Side-chain chemistry in a minibinder against TWT_455

An exposed aromatic ring offers a binder a greasy surface to cover, but charged residues around it must be given partners or left in water. The site considered here, on the UPF0102 protein TWT_455 of Tropheryma whipplei, posed both problems at once, with phenylalanines lying among lysines, an arginine and glutamates. The binder was a 72-residue protein of three helices. All structures and effects on binding described here were computed, not measured, and may be mistaken.

Target sequence: MTHDVSKYALGRIAEDKACDYLSVNGYIVLDRNWYCRFGELDIIARKNGVIVAVEVKGGKRNADYPICNITVKKLSKLTFLLKAWLHENKLNEFCIDLRIDAISVTFIPELQIRHFVGIL

Starting binder sequence: ELTEQERLLAFAADYLRDAAAALRRARSPEERREIKREYFDPYAEYFVERFRKFGRAALDRFRRLKREAEAQ

Co-folded model of the target and the binder:
Amino acid sequence: MTHDVSKYALGRIAEDKACDYLSVNGYIVLDRNWYCRFGELDIIARKNGVIVAVEVKGGKRNADYPICNITVKKLSKLTFLLKAWLHENKLNEFCIDLRIDAISVTFIPELQIRHFVGIL
Amino acid sequence: ELTEQERLLAFAADYLRDAAAALRRARSPEERREIKREYFDPYAEYFVERFRKFGRAALDRFRRLKREAEAQ
């Protein structure tokens, strides 16, 4: 049995785990892997009148927390993309609060999920 | 109730307002150039593509708004 899981497979599993985590914590997942020419969003979810774009990073071990590397530039890109997603889904920004979150998912030695709320 | 074009214009106006505010806060000419490159120019193409579908007048209106925001 190999100990390695492909980076692609880890990313997909991490996203599934992040969606499960969000659902258990009262979020409704509205969309996943939304893509346009200007970029992509991993998960879009809603809770208590807030629509949240959630960046997901999966890794084998818990030593790395990729959200430490999210720049102001990346946050601005994610914010624009979330507003574009709202427009493309015919949602009214007037009454909707927006937020950017990150979730890290690590698997070894055991599944660990860390949710970083409001990384703006 | 707003049409698709009206919603797009509202989104565009919101975006341009935020970008102009960022340009006004720039502390140096280098920071202003960075703000234009990272926040303004790439995302303006999103609106150009979508306003083109509503005709020349709509696209011209967006381009005027963009020029006004850049001048602040």

In the starting model, binder helix 1 lay along the target helix bearing Phe80, Lys83, Ala84 and His87. Helix 2 met the target's Lys73 and Ser76, while helix 3 reached its Arg37, Phe38 and Glu88. Each trial altered the incumbent, meaning the best design so far, and was judged against it.

Trial 1. The replacement F11I greatly reduced predicted binding. In binder helix 1, Phe11 had rested against the target's Phe80, Lys83, Ala84 and His87, whereas the isoleucine variant could not be placed reliably on the target. Isoleucine is also hydrophobic, but it is shorter and branches near the backbone, so it probably could not cover the same surface as a flat ring.

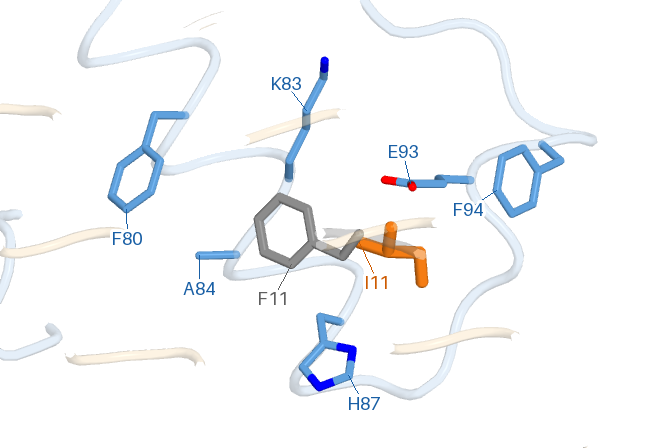
F11I, with the old side chain in gray, the new one in orange and target residues, including Phe80, Lys83, Ala84 and His87, in blue. The close-ups each come from a single predicted structure, whose polar contacts are dashed; the text goes by what most predictions agree on, which may be fewer bonds.

Trial 2. With E49F, in binder helix 3, predicted binding was sharply reduced. Glu49 had formed a salt bridge with Arg37 in a target loop, and the variant had no trustworthy binding position. The target's Phe38 was nearby, but a new ring apparently could not make up for the lost charge pair.

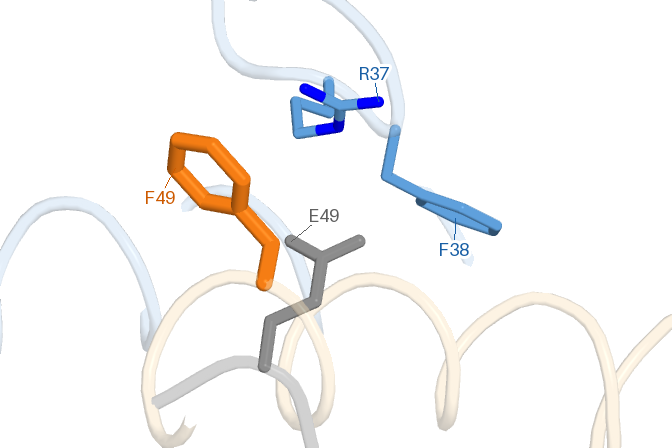
E49F beside the target's Arg37 and Phe38.

Trial 3. D14Y, in helix 1, reduced predicted binding. The binder's Asp14 had mixed surroundings: it paired with the target's Lys83 but sat close to the like charge of Glu93. Tyrosine removed both the attraction and the repulsion, and may have been too bulky for the space, although the modelled complex was too uncertain to show this.

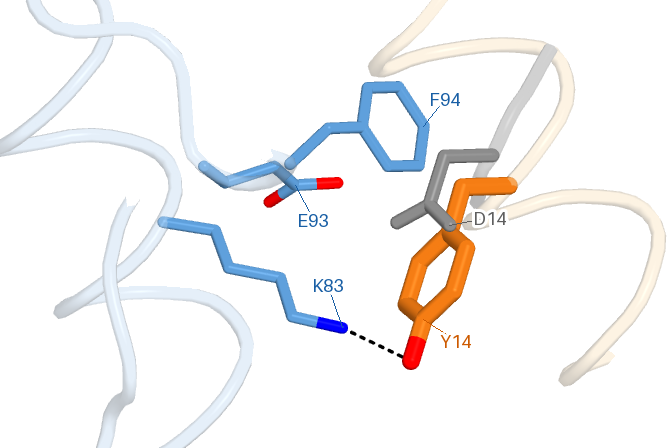
D14Y with the target's Lys83, Glu93 and Phe94.

Trial 4. Predicted binding was reduced by E38L. From binder helix 2, Glu38 had lain against the target's Lys73 and formed a salt bridge with it. No dependable arrangement emerged for the leucine variant. A purely hydrophobic side chain may have been a poor neighbour for the lysine's charged tip.

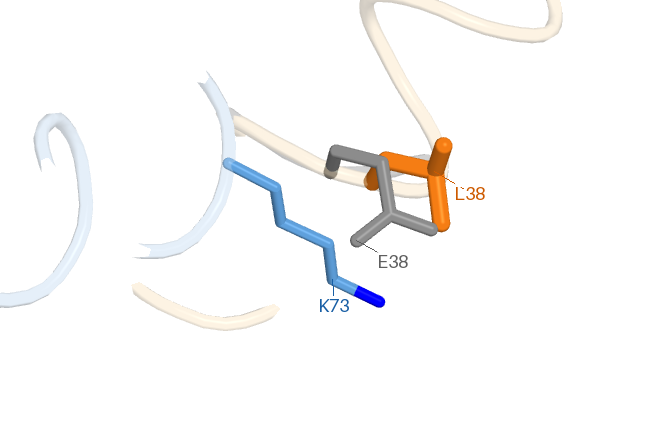
E38L next to the target's Lys73.

Trial 5. The charge reversal E49K reduced predicted binding. Unlike Glu49, the binder's Lys49 made no lasting contact with the target. The binder's Glu45 took over the salt bridge to the target's Arg37 and gave up its own contact with Phe38. Taken with trial 2, this suggested that position 49 was best used to offer the arginine a negative charge.

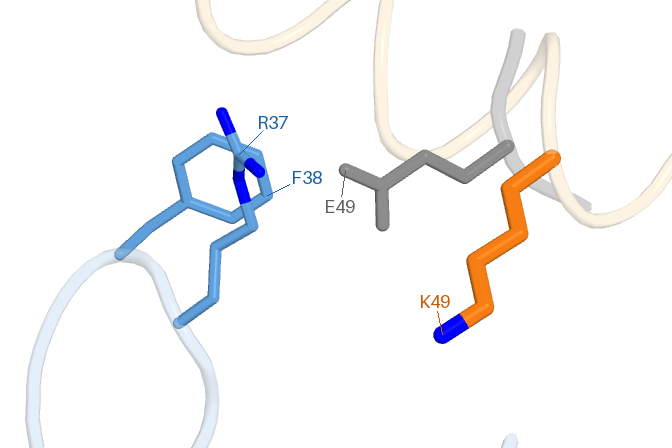
E49K near the target's Arg37 and Phe38.

Trial 6. After Y15I, in helix 1, predicted binding was reduced. The binder's Tyr15 had leaned on the target's Phe80, and with isoleucine the position of the binder became uncertain. As at position 11, a branched aliphatic side chain seemed to lack the reach and broad face of a ring.

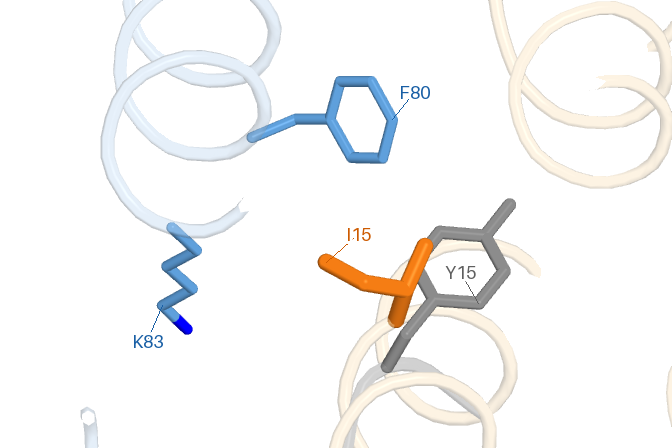
Y15I with the target's Phe80 and Lys83.

Trial 7. D14S greatly improved predicted binding. Where Asp14 had attracted the target's Lys83 and faced the like charge of Glu93, the binder's Ser14 hydrogen-bonded to both. A small neutral hydroxyl can accept a hydrogen bond from a lysine and donate one to a carboxylate, which plausibly explained the gain. Tyrosine had also been neutral, so size probably mattered too. Elsewhere, the binder's Tyr15 gained contacts with the target's Thr79 and Lys83, and its Asp18 with Thr79. Three binder contacts were lost: the salt bridge from Glu38 to Lys73, and the packing of Glu45 against Phe38 and of Tyr46 against Ala84. This variant became the incumbent, and Ser14 was carried forward.

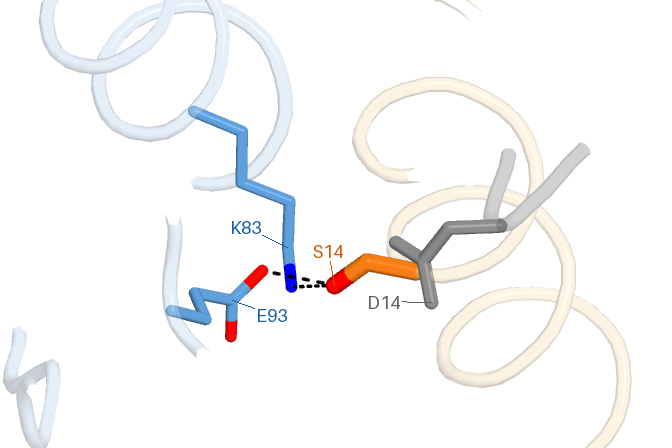
D14S with the target's Lys83 and Glu93.

Trial 8. Together, E34L and Y43W greatly reduced predicted binding. Glu34, in binder helix 2, had touched the target's Val72, while Tyr43, in the following loop, had nestled against the target's Phe38, Ser76 and Phe80. The variant could not be positioned with confidence. Tryptophan may have crowded that space, but the effects of the two replacements could not be separated.

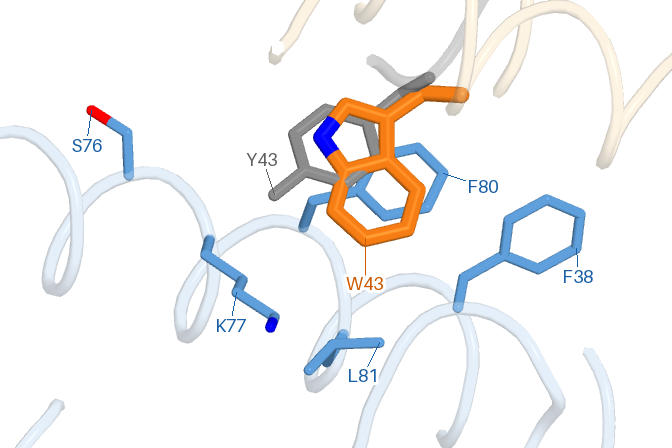
Y43W among the target's Phe38, Ser76, Lys77, Phe80 and Leu81.

Trial 9. Predicted binding was strongly reduced by the pair E4R and Y46L. Glu4, in binder helix 1, had only grazed the target's His87. Tyr46, in helix 3, had contacted the target's Phe38 and Phe80 and hydrogen-bonded to its Glu88. No reliable complex was obtained. Leucine, with neither ring nor hydroxyl, was the likelier cause, though this trial did not isolate it.

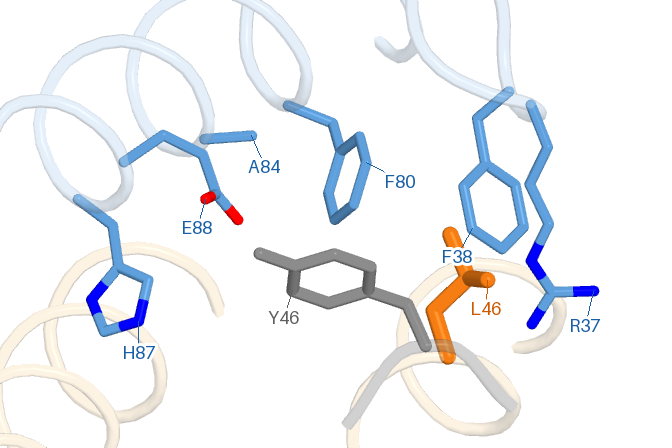
Y46L, with the variant laid onto the earlier design's pose, near the target's Phe38, Phe80 and Glu88.

Trial 10. L8K, in helix 1, left predicted binding much reduced. The binder's Leu8 had sat against the target's His87, and the lysine variant found no well-defined position. A compact hydrophobic side chain probably covered the histidine ring better than a flexible, charged one that favors water.

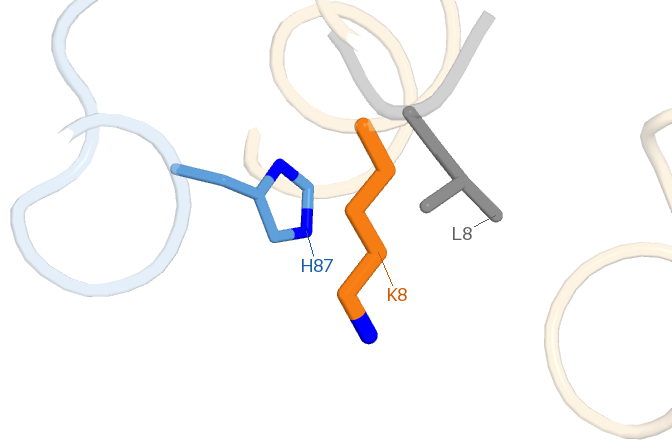
L8K, with the variant laid onto the earlier design's pose, beside the target's His87.

Trial 11. With F11L, predicted binding was again greatly reduced. The binder's Phe11 had still spanned the target's Phe80, Lys83, Ala84 and His87, and leucine gave no credible complex. Since leucine lacks the branch next to the backbone that isoleucine has, the missing ring was the better explanation for both results.

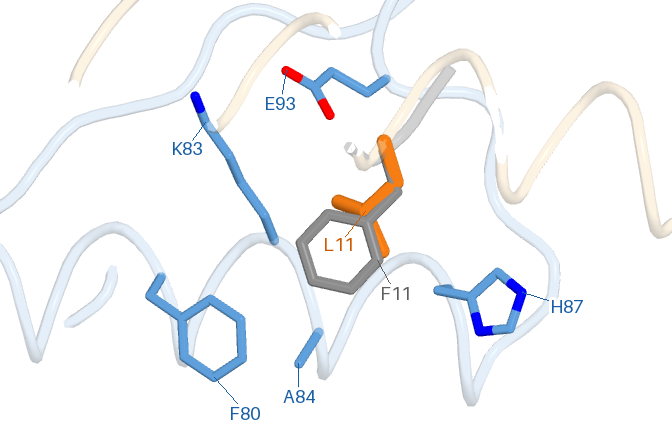
F11L facing the target's Phe80, Lys83, Ala84 and His87.

Trial 12. Y46E, made alone, sharply reduced predicted binding, and the binder's placement became uncertain. Glutamate took away the ring that had met the target's Phe38 and Phe80, and it would have set a negative charge near the target's Glu88, the tyrosine's hydrogen-bond partner. This supported the importance of binder Tyr46, without settling the cause in trial 9.

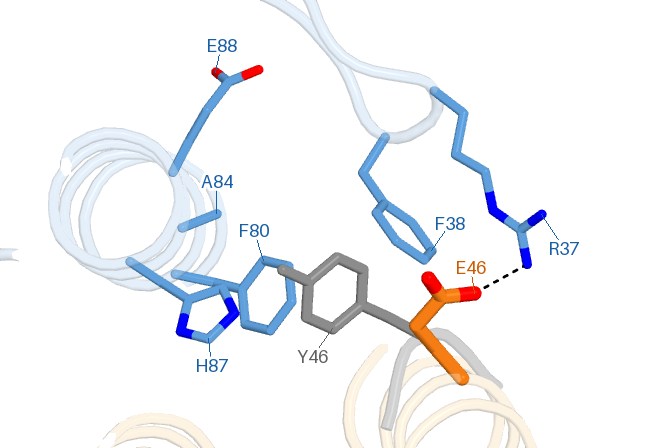
Y46E with the target's Arg37, Phe38, Phe80 and Glu88.

Trial 13. L2E and E4N together left predicted binding essentially unchanged. Near the binder's amino terminus, Leu2 had just brushed the target's Asn92, and Glu4 its His87. Neither new residue kept a persistent contact, so these fringe interactions appeared to matter little. The replacements were not kept.

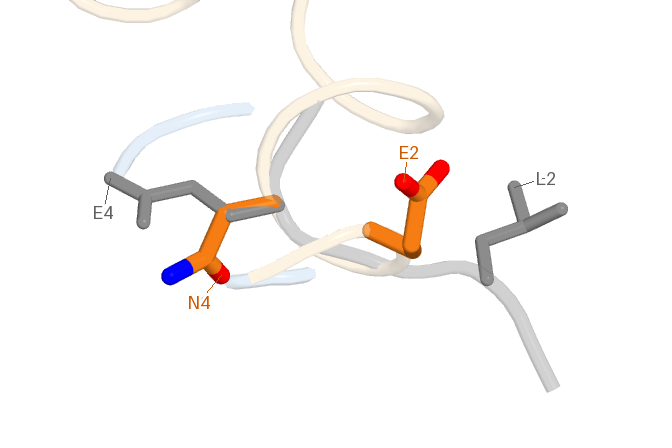
L2E and E4N, with the old binder laid onto the new pose and no target residue close enough to be drawn.

Trial 14. Predicted binding was improved by D41E together with E45G. Position 41, in binder helix 2, had no regular contact with the target before or after. In helix 3, Glu45 had lightly touched the target's Arg37, and Gly45 did not. The only new feature was that the binder's Arg50 came near Arg37, a pairing of like charges. The contacts therefore did not explain the gain, and neither replacement could be credited alone. Both were carried forward in the new incumbent.

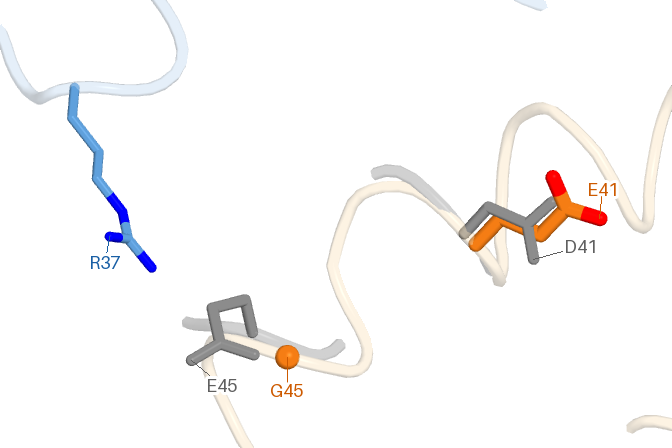
E45G and D41E, shown with the target's Arg37.

Trial 15. Under E38Q, predicted binding was about the same. Like Glu38, the binder's Gln38 lay against the target's Val72 and Lys73 and made a backbone hydrogen bond to Ser76. The binder's Arg7 also gained packing against the target's His87 and a hydrogen bond to its backbone, with no evident benefit. The charge at position 38 seemed dispensable here, where the salt bridge had already gone, whereas leucine had been tried while it was present. The incumbent kept Glu38.

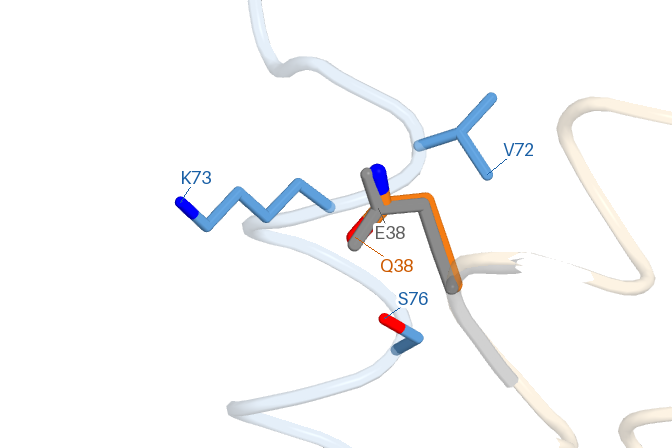
E38Q with the target's Val72, Lys73 and Ser76.

Trial 16. The combination of L8I and F11Y greatly reduced predicted binding. The binder's Ile8 still touched the target's His87. Tyr11 kept the contacts with the target's Lys83, Ala84 and His87 and added a hydrogen bond to the backbone of Ala84, but it lost Phe80. The binder's Arg50 also ceased to lie near the target's Arg37. The added hydroxyl may have drawn the ring away from Phe80, although a contribution from Ile8 could not be excluded.

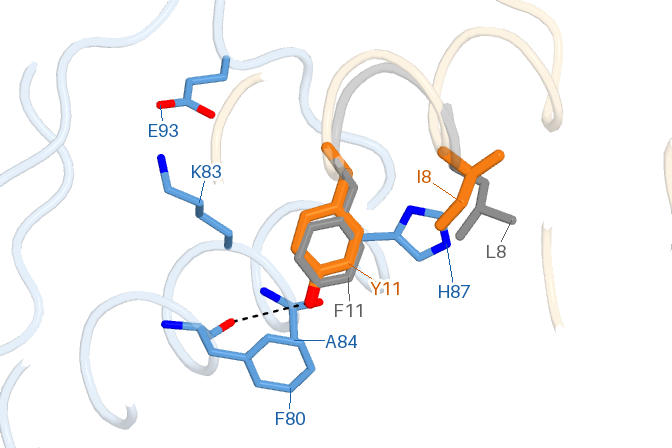
F11Y and L8I against the target's Phe80, Lys83, Ala84, His87 and Glu93.

The best design overall was the incumbent from trial 14, carrying D14S, D41E and E45G. Its interface was modelled with confidence, and its predicted binding was greatly improved over the start.

Final binder sequence: ELTEQERLLAFAASYLRDAAAALRRARSPEERREIKREYFEPYAGYFVERFRKFGRAALDRFRRLKREAEAQ

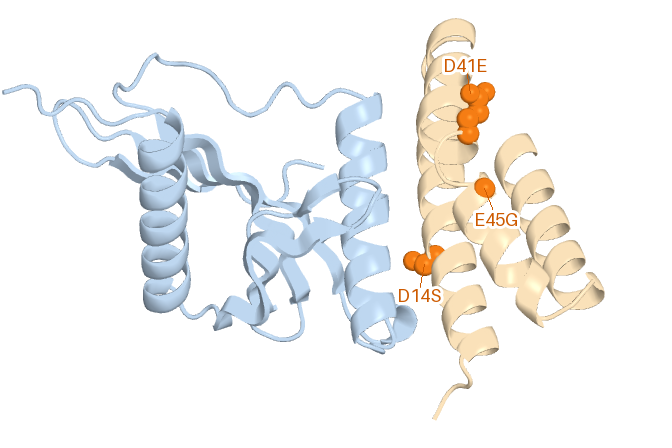
The whole final complex, with the target in pale blue, the binder in pale orange and the side chains that differ from the start as orange spheres.

For this target, the predictions favored aromatic rings gathered around its Phe80, supplied by the binder's Phe11, Tyr15, Tyr43, Tyr46 and Phe47, with Tyr43 and Tyr46 also covering the target's Phe38. Single replacements supported the rings at 11, 15 and 46; Tyr43 was changed only in a pair, and Phe47 never. Around this core, the predictions favored leucine at binder position 8 against His87, a small neutral hydroxyl at 14 between Lys83 and Glu93, and a carboxylate at 49 facing Arg37. Glutamate and glutamine served about equally at 38. Glu41 and Gly45 were favored as a pair, for reasons that remained unclear. The changes to avoid, by these predictions, were trading the core rings for aliphatic or charged side chains, placing lysine at 8, putting bulk or negative charge at 14, and introducing hydrophobic residues at 38 or 49 or a positive charge at 49.